# Reading a nanobody interface, mutation by mutation

The starting design is a nanobody modelled against a tetratricopeptide repeat protein from Clostridia. All structures and mutation effects here come from computation, not from experiment.

Target sequence: MLKKKLRGKSKFLKKMNELMEIYSRNQDTAFAYRELLGLESMIRYEGEQAMFDLNKASLLYDMGRYREAETVLKQIPSINPTFDAMCESLRFKLLEVR

Starting nanobody: QLQLVESGGGLVQPGGSLRLSCEASGFTVSTYIMGWYRQAPGKQRELVAYISPRGITKYADSVKGRFTISRDNAKNTVYLQMNSLRPEDTAIYYCAKLDFLGFGRLYIYWGKGTPVTVSS

Backbone model:
């Protein structure tokens, strides 16, 4: 079960950051999506699950899979104002493509 | 070119009020998430409030019920109404344009900041 608070270094976050850097350089959305799904087993904390889901929705949006992105985005809880701003930004982008 | 110009800061007694303004140029504030951040001495910059293009607002717990973010699209300006000010609200306040780049990355374009001091 997911823990509420991270108590040290996160293997998930380290791998997620590496993937984000690779994607920023190569823009290979299909590769990023496959690799992201492979990180799911490393999730230990609620914050990690929220980050995973936001990035999943973001990649689904980049792939044009808008309905799926909306479904994932709807299940993401409010975490803090900065994280919530990222979710709201993606919600707005999804409205623009309708 | 993009520019954010904050004004309205100053010295105020506890319990007082201030209204901060942020006039934007080079882009339209109603098409981006606009926010106010603050940074107290020796602390990290923190998000205080944001307003989305749809008019959705969010606040840090420490300011809920006391601060209100708003927008005047005709003036391309964002406001922060700060009521019931406390000494712990003392900080430099920054207007910000927020752009989500995907993958949990949030790019923030910062204004120069306006200082607010709450002191007796």
């Amino acid at each position: 079960m997911l823990k509420k608070k991270l108590r040290g270094k996160s293997k998930f976050l380290k791998k997620m950051n590496e993937l984000m850097e690779i994607y920023s350089r190569n823009q290979d959305t299909a590769f990023a999506y496959r690799e992201l799904l492979g990180l799911e087993s490393m999730i230990r904390y609620e914050g990690e699950q929220a980050m995973f889901d936001l990035n999943k929705a973001s990649l689904l949006y980049d792939m044009g899979r808008y309905r799926e992105a909306e479904t994932v985005l709807k299940q993401i809880p409010s975490i803090n104002p900065t994280f919530d701003a990222m979710c709201e930004s993606l919600r707005f982008k999804l409205l623009e493509v309708r | 070119q993009l520019q954010l110009v904050e004004s309205g800061g100053g010295l105020v007694q506890p319990g007082g009020s201030l209204r901060l303004s942020c006039e934007a140029s080079g882009f339209t504030v109603s098409t981006y998430i606009m926010g106010w951040y603050r940074q107290a001495p020796g602390k990290q910059r923190e998000l205080v409030a944001y307003i989305s293009p749809r008019g959705i607002t969010k606040y840090a717990d420490s300011v809920k019920g006391r601060f209100t973010i708003s927008r005047d699209n005709a003036k391309n300006t964002v406001y922060l109404q700060m009521n019931s000010l406390r000494p712990e609200d003392t900080a430099i306040y920054y207007c910000a344009k927020l752009d989500f780049l995907g993958f949990g990355r949030l790019y923030i374009y910062w204004g120069k900041g306006t200082p607010v001091t709450v002191s007796s």

Residues are numbered sequentially along each chain, without an antibody numbering scheme.

The nanobody covers two neighboring, largely helical patches. On one, its CDR2 loop gathers Tyr50, Ser52, Arg54 and Ile56 around target Glu88 and sets Pro53 against target Phe92, with Ile33 of CDR1 alongside. On the other, CDR3 supplies hydrophobic side chains: Phe100 and Leu106 meet target Met86, while Phe103 lies among target Leu19, Met20, Tyr23, Asn55 and Leu59.

Each variant is built from and compared with the working design, meaning the best sequence so far.

## Variant 1

Thr31Val, Ile33Lys, Ile56His and Phe100Tyr together are computed to be strongly unfavorable. No reliable pose emerges, so the new contacts are unknown. Binder Ile33 normally rests against target Glu88 and Ser89, where a long, charged lysine might fit poorly, but none of the four mutations can be singled out.

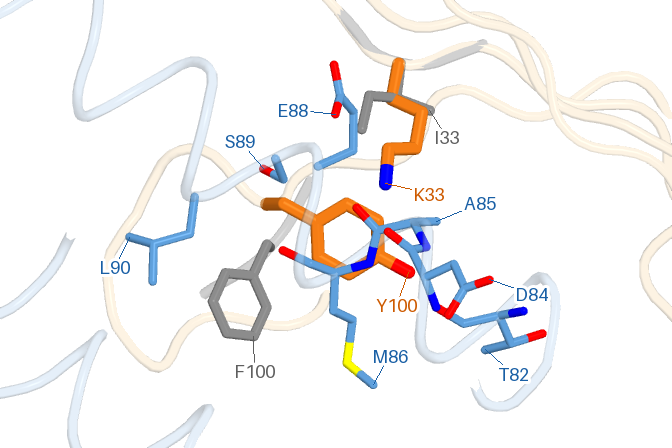
Phe100Tyr and Ile33Lys overlaid on the earlier pose near target Met86, Glu88 and Ser89, with old side chains gray, new ones orange and target residues blue. Throughout, dashed lines are the polar contacts of just the one model drawn; the description keeps to bonds found in a majority of the models.

## Variant 2

On its own, Phe100Glu is computed to be highly unfavorable. The phenylalanine sits against target Leu54, Ser58, Met86, Ser89 and Leu90, and with glutamate the nanobody cannot be placed confidently. Burying a negative charge among these largely nonpolar neighbors is probably costly.

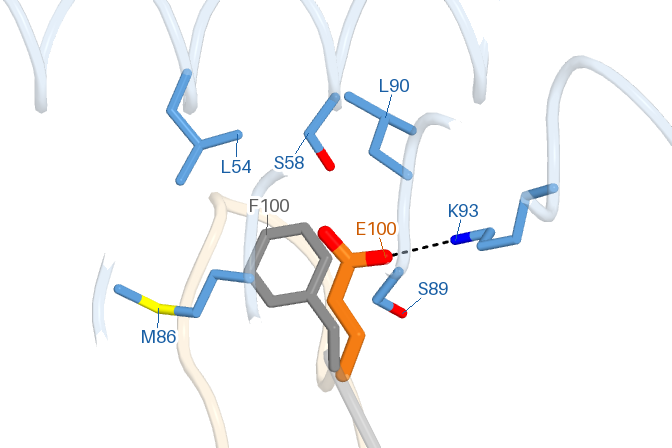
Phe100Glu with target Leu54, Ser58, Met86, Ser89 and Leu90.

## Variant 3

Combining Ser52Lys, Pro53Phe, Phe100Ser and Gly104Leu gives a very unfavorable computed result. The pose becomes uncertain. All four original residues engage the target: Ser52 hydrogen-bonds to its Glu88, Pro53 meets its Phe92, Phe100 covers its Met86, and the Gly104 backbone bonds to its Asn55. Crowding, lost packing or both could be responsible.

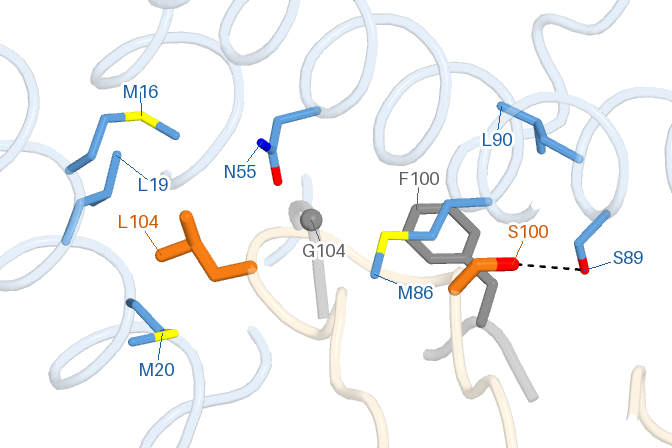
Phe100Ser and Gly104Leu near target Met20, Asn55, Met86 and Ser89.

## Variant 4

Phe103Met is computed to be favorable and enters the working design. Methionine keeps the ring's contacts with target Leu19, Met20, Tyr23, Asn55 and Leu59, and its backbone adds a hydrogen bond to target Ser58. A flexible hydrophobic chain may settle between these helices more easily than a rigid ring.

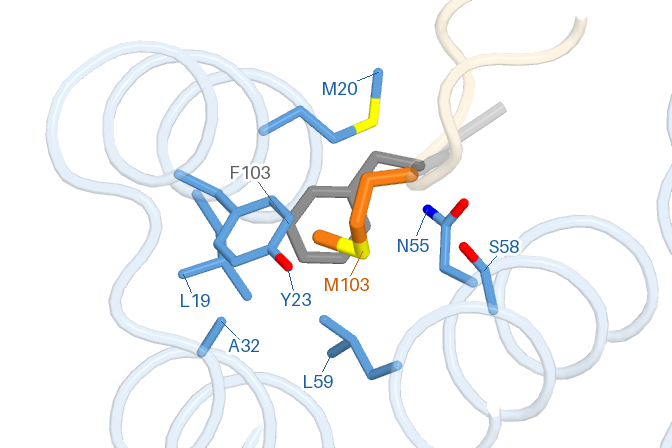
Phe103Met among target Leu19, Met20, Tyr23, Asn55, Ser58 and Leu59.

## Variant 5

The computed effect of Leu101Arg is favorable, so it is carried forward with Met103. The leucine has no steady target partner, and arginine only grazes target Lys93. Meanwhile, binder Lys58 loses its salt bridge to target Asp84, Phe100 leaves target Leu90, and Met103 gives up its new hydrogen bond. These contacts do not explain the gain.

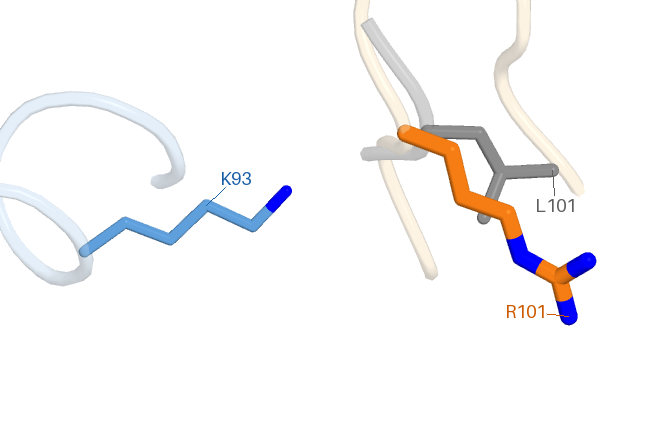
Leu101Arg beside target Lys93.

## Variant 6

In CDR2, Tyr50Ile is computed to be strongly unfavorable. Tyrosine lies across target Asp84, Ala85 and Glu88 and hydrogen-bonds to the Asp84 backbone. Isoleucine, shorter and lacking a hydroxyl, reaches only Ala85. Target Glu88 also loses its hydrogen bond with binder Ser52 and its packing with binder Ile56, suggesting that the tyrosine helps seat the whole loop.

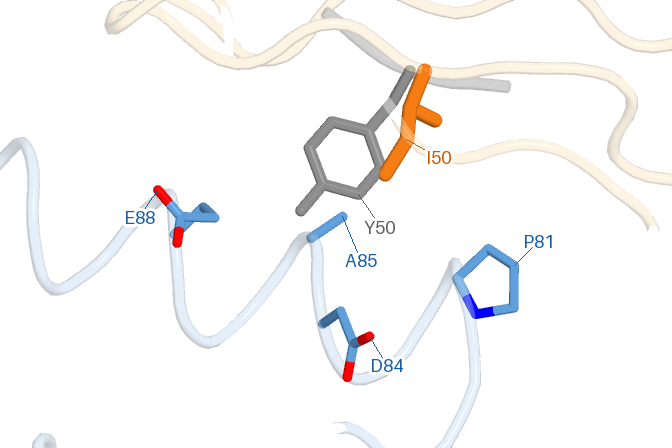
Tyr50Ile with target Pro81, Asp84, Ala85 and Glu88.

## Variant 7

As a group, Ile33Gln, Tyr50Ile, Arg54Asn and Tyr59Met are computed to be very unfavorable. The nanobody shifts: Gln33 hydrogen-bonds to target Ser89, Ile50 moves onto target Phe92, and Asn54 meets target Glu96, while framework Leu47 leaves target Pro81 and Thr82. The new contacts apparently fail to compensate. Tyr50Ile, very costly alone, is a likely contributor.

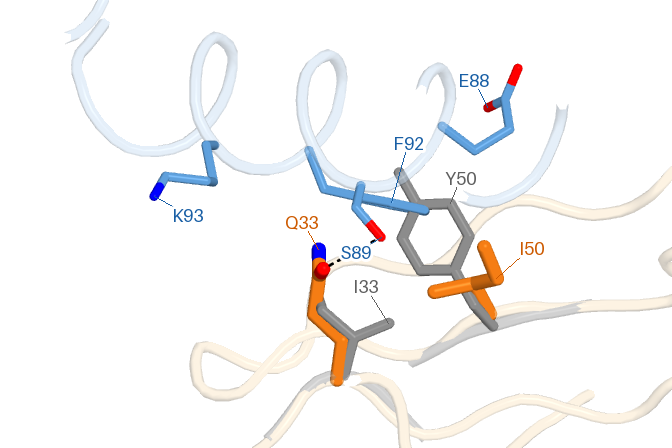
Ile33Gln and Tyr50Ile near target Glu88, Ser89 and Phe92, with the old binder overlaid on the new pose.

## Variant 8

Tyr50Gly removes the side chain altogether, and the computed outcome is highly unfavorable. The tyrosine's contacts with target Asp84, Ala85 and Glu88 vanish and the pose moves, leaving glycine just brushing target Phe92. Binder Ser52 now bonds to target Glu96. The ring seems to keep CDR2 in register along this helix.

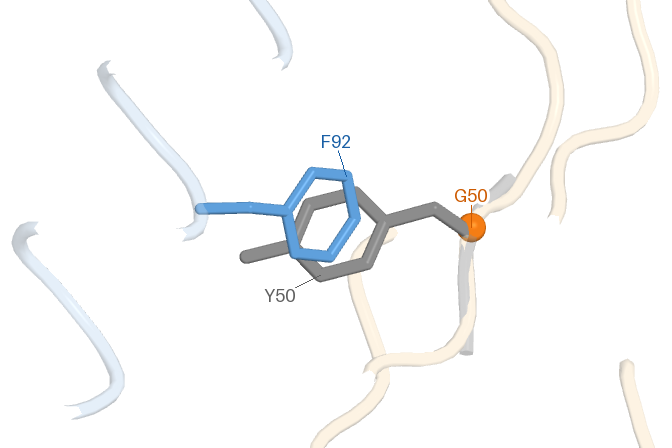
Tyr50Gly near target Phe92, with the old binder overlaid on the new pose.

## Variant 9

Pro53Ile is computed to be strongly unfavorable. Proline rests against the ring of target Phe92, whereas the isoleucine variant has no dependable pose. Both side chains are nonpolar, so proline's compact shape or its restraint on the backbone may be what matters.

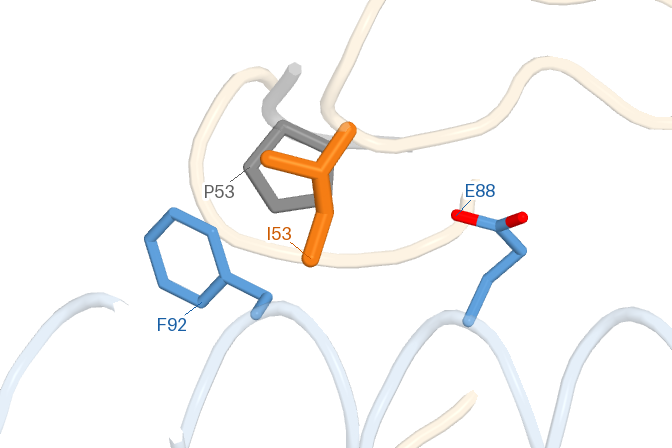
Pro53Ile beside target Glu88 and Phe92.

## Variant 10

Adding one methyl group through Gly104Ala has a large unfavorable computed effect. Glycine only skims target Met20 and Asn55, and alanine makes a backbone hydrogen bond to Asn55. The binder's Lys58 salt bridge and Met103 hydrogen bond return, but its Tyr50 loses both the bond to target Asp84 and the packing on Glu88. A small change in CDR3 may therefore disturb how CDR2 sits.

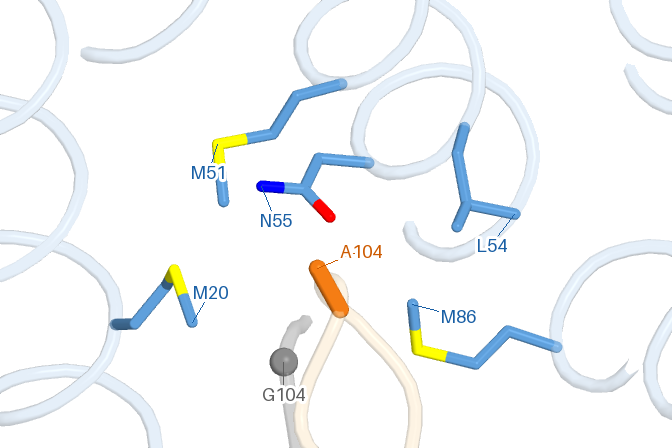
Gly104Ala with target Met20, Met51, Leu54, Asn55 and Met86.

## Variant 11

Computation finds Arg54Val unfavorable. Arginine forms a salt bridge with target Glu88 and reaches Leu95, while valine contacts target Phe92 instead. Binder Ser52 also loses its bond to Glu88, although binder Lys58 gains polar contacts with target Ser78 and Asp84. The short, branched side chain may span too little of this helix.

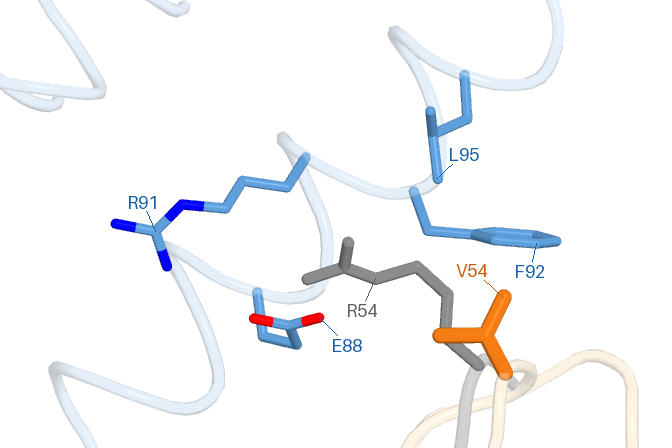
Arg54Val near target Glu88, Arg91, Phe92 and Leu95.

## Variant 12

The set Ile33Trp, Arg54Ser, Phe100Met and Arg101Lys is computed to be very unfavorable. With no trustworthy pose, the cause stays open. Tryptophan could crowd target Glu88 and Ser89, serine cannot replace arginine's salt bridge, and methionine removes the ring that lies against target Leu54 and Met86.

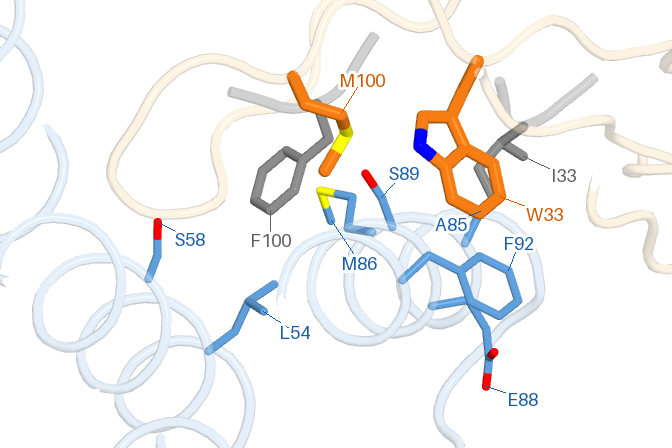
Phe100Met and Ile33Trp with target Leu54, Met86, Glu88 and Ser89.

## Variant 13

For Tyr50Lys, the computed effect is strongly unfavorable. A positive charge might seem suited to target Asp84 and Glu88, yet no convincing pose results. As with isoleucine and glycine, the likely problem is losing tyrosine's broad ring and its hydrogen bond to the target backbone.

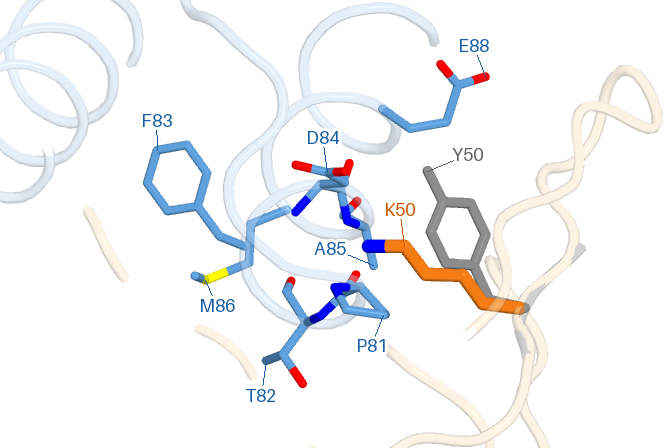
Tyr50Lys overlaid on the earlier pose near target Asp84, Ala85 and Glu88.

## Variant 14

Leu106Tyr, in CDR3, is computed to be highly unfavorable. Leucine makes a nonpolar contact with target Met86, and the tyrosine variant cannot be positioned reliably. There may be too little room here for a larger, more polar side chain.

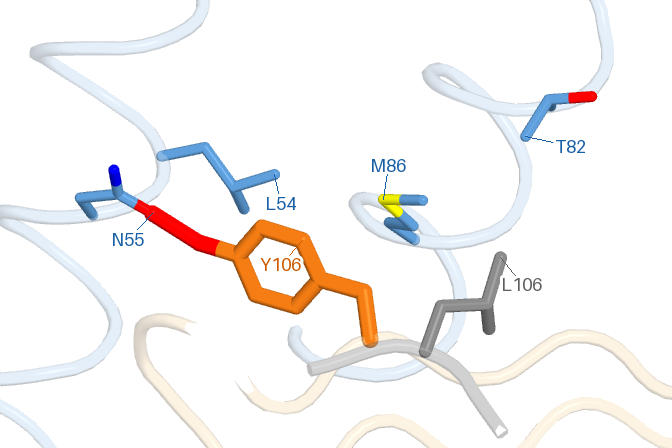
Leu106Tyr with target Leu54, Asn55, Thr82 and Met86.

## Variant 15

Together, Arg54Tyr, Ile56Asn, Leu98Ile and Phe100Tyr are computed to be favorable, and all four join the working design. Binder Tyr54 gives up the salt bridge to target Glu88 but spans target Phe92 and Leu95, while binder Asn56 supplies Glu88 with a new hydrogen bond. Tyr100 keeps the packing against target Leu54, Met86 and Ser89 and adds a hydrogen bond to target Ser58. Ile98, like the leucine before it, scarcely reaches target Ala85.

Adding polar partners while preserving packing is a plausible explanation, though no mutation is isolated. Phe100Tyr also appears in variant 1, a reminder that a group's result need not apply to each member.

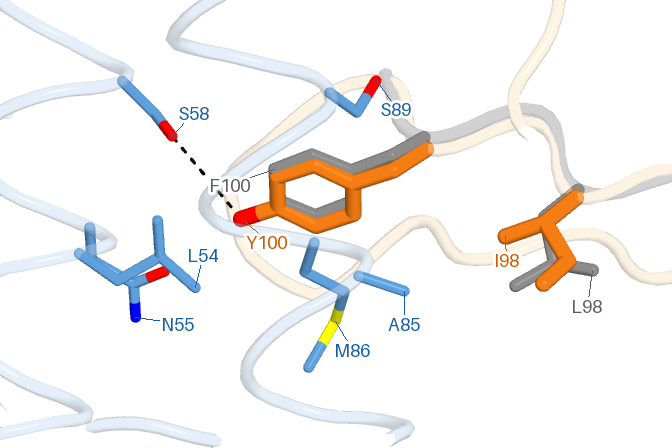
Phe100Tyr and Leu98Ile near target Leu54, Ser58, Ala85, Met86 and Ser89.

## Variant 16

Gly104Trp is computed to be unfavorable. Where glycine makes little contact, tryptophan presses against target Met20, Met51, Leu54, Phe83 and Met86, and its backbone bonds to Asn55. However, binder Tyr100 loses its bond to target Ser58, and Met103 leaves target Leu19 while gaining a backbone bond to Ser58. Both replacements for glycine seem to unsettle other contacts, and tryptophan's extra packing may repay part of that cost.

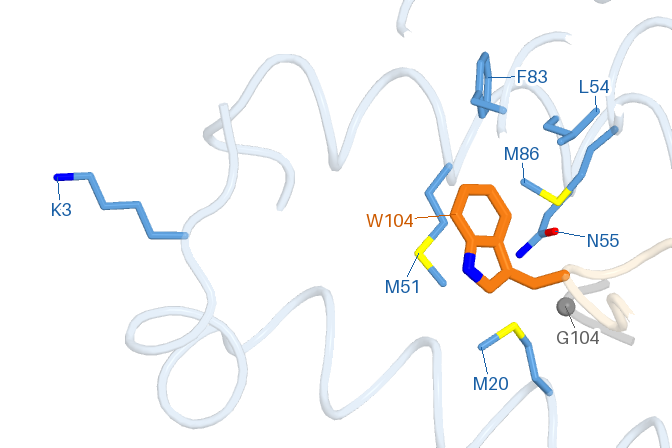
Gly104Trp among target Met20, Met51, Leu54, Asn55, Phe83 and Met86.

## Variant 17

Three reversions, Tyr54Arg, Tyr100Phe and Met103Phe, combined with Arg105Gln, are computed to be strongly unfavorable. The restored residues keep similar packing, but Arg54 does not recover its salt bridge, and Phe100 trades the bond to target Ser58 for a backbone bond to Ser89. Binder Arg105 lies against target Tyr23 and pairs with Asp62, whereas neutral glutamine only grazes target Tyr23 and Gln27. Losing that charge pair may contribute, but its effect cannot be separated from the reversions.

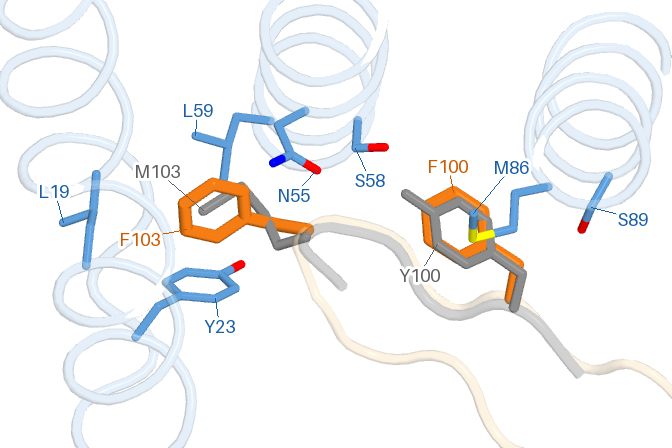
Met103Phe and Tyr100Phe with target Leu19, Tyr23, Ser58, Met86 and Ser89.

## What this target wants from a binder

The best design overall is variant 15, computed to be far more favorable than the start. It carries Arg54Tyr, Ile56Asn, Leu98Ile, Phe100Tyr, Leu101Arg and Phe103Met, and its interface is predicted with confidence.

Final nanobody: QLQLVESGGGLVQPGGSLRLSCEASGFTVSTYIMGWYRQAPGKQRELVAYISPYGNTKYADSVKGRFTISRDNAKNTVYLQMNSLRPEDTAIYYCAKIDYRGMGRLYIYWGKGTPVTVSS

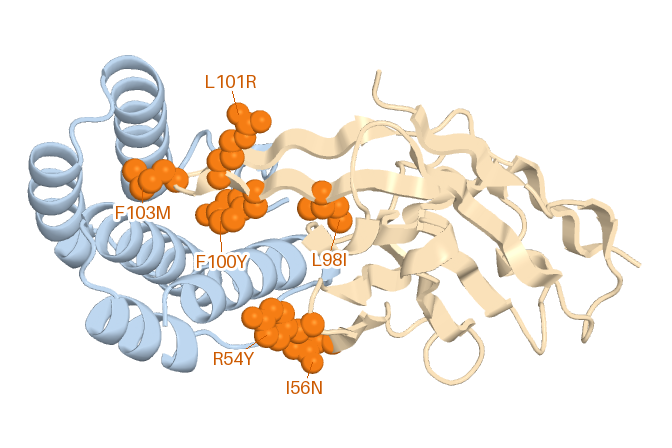
The whole final complex, with the target pale blue, the binder pale orange and side chains that differ from the start as orange spheres.

Along the target helix from Asp84 to Leu95, the predictions favor rings for packing and polar partners for the acidic residues. Binder Tyr50 has the clearest support, since all three replacements are very costly, and proline is preferred to isoleucine at 53. Binder Ser52 and Asn56 hydrogen-bond to target Glu88, Ile33 packs beside it, and Lys58 pairs with target Asp84. At binder position 54, the better designs have a side chain long enough to reach target Leu95.

In CDR3, the predictions favor an aromatic ring at 100, flexible methionine at 103, glycine at 104 and leucine at 106. Arg105 offers a charge partner for target Asp62, although it is never tested alone, and Arg101 helps for reasons the contacts leave unclear.

The changes to avoid, by these predictions, are removing the binder's Tyr50 ring, placing a negative charge at 100, and adding bulk at 53, 104 or 106. Extra contacts in one place can come at the expense of those that seat the loops, so each mutation is best judged across the whole interface.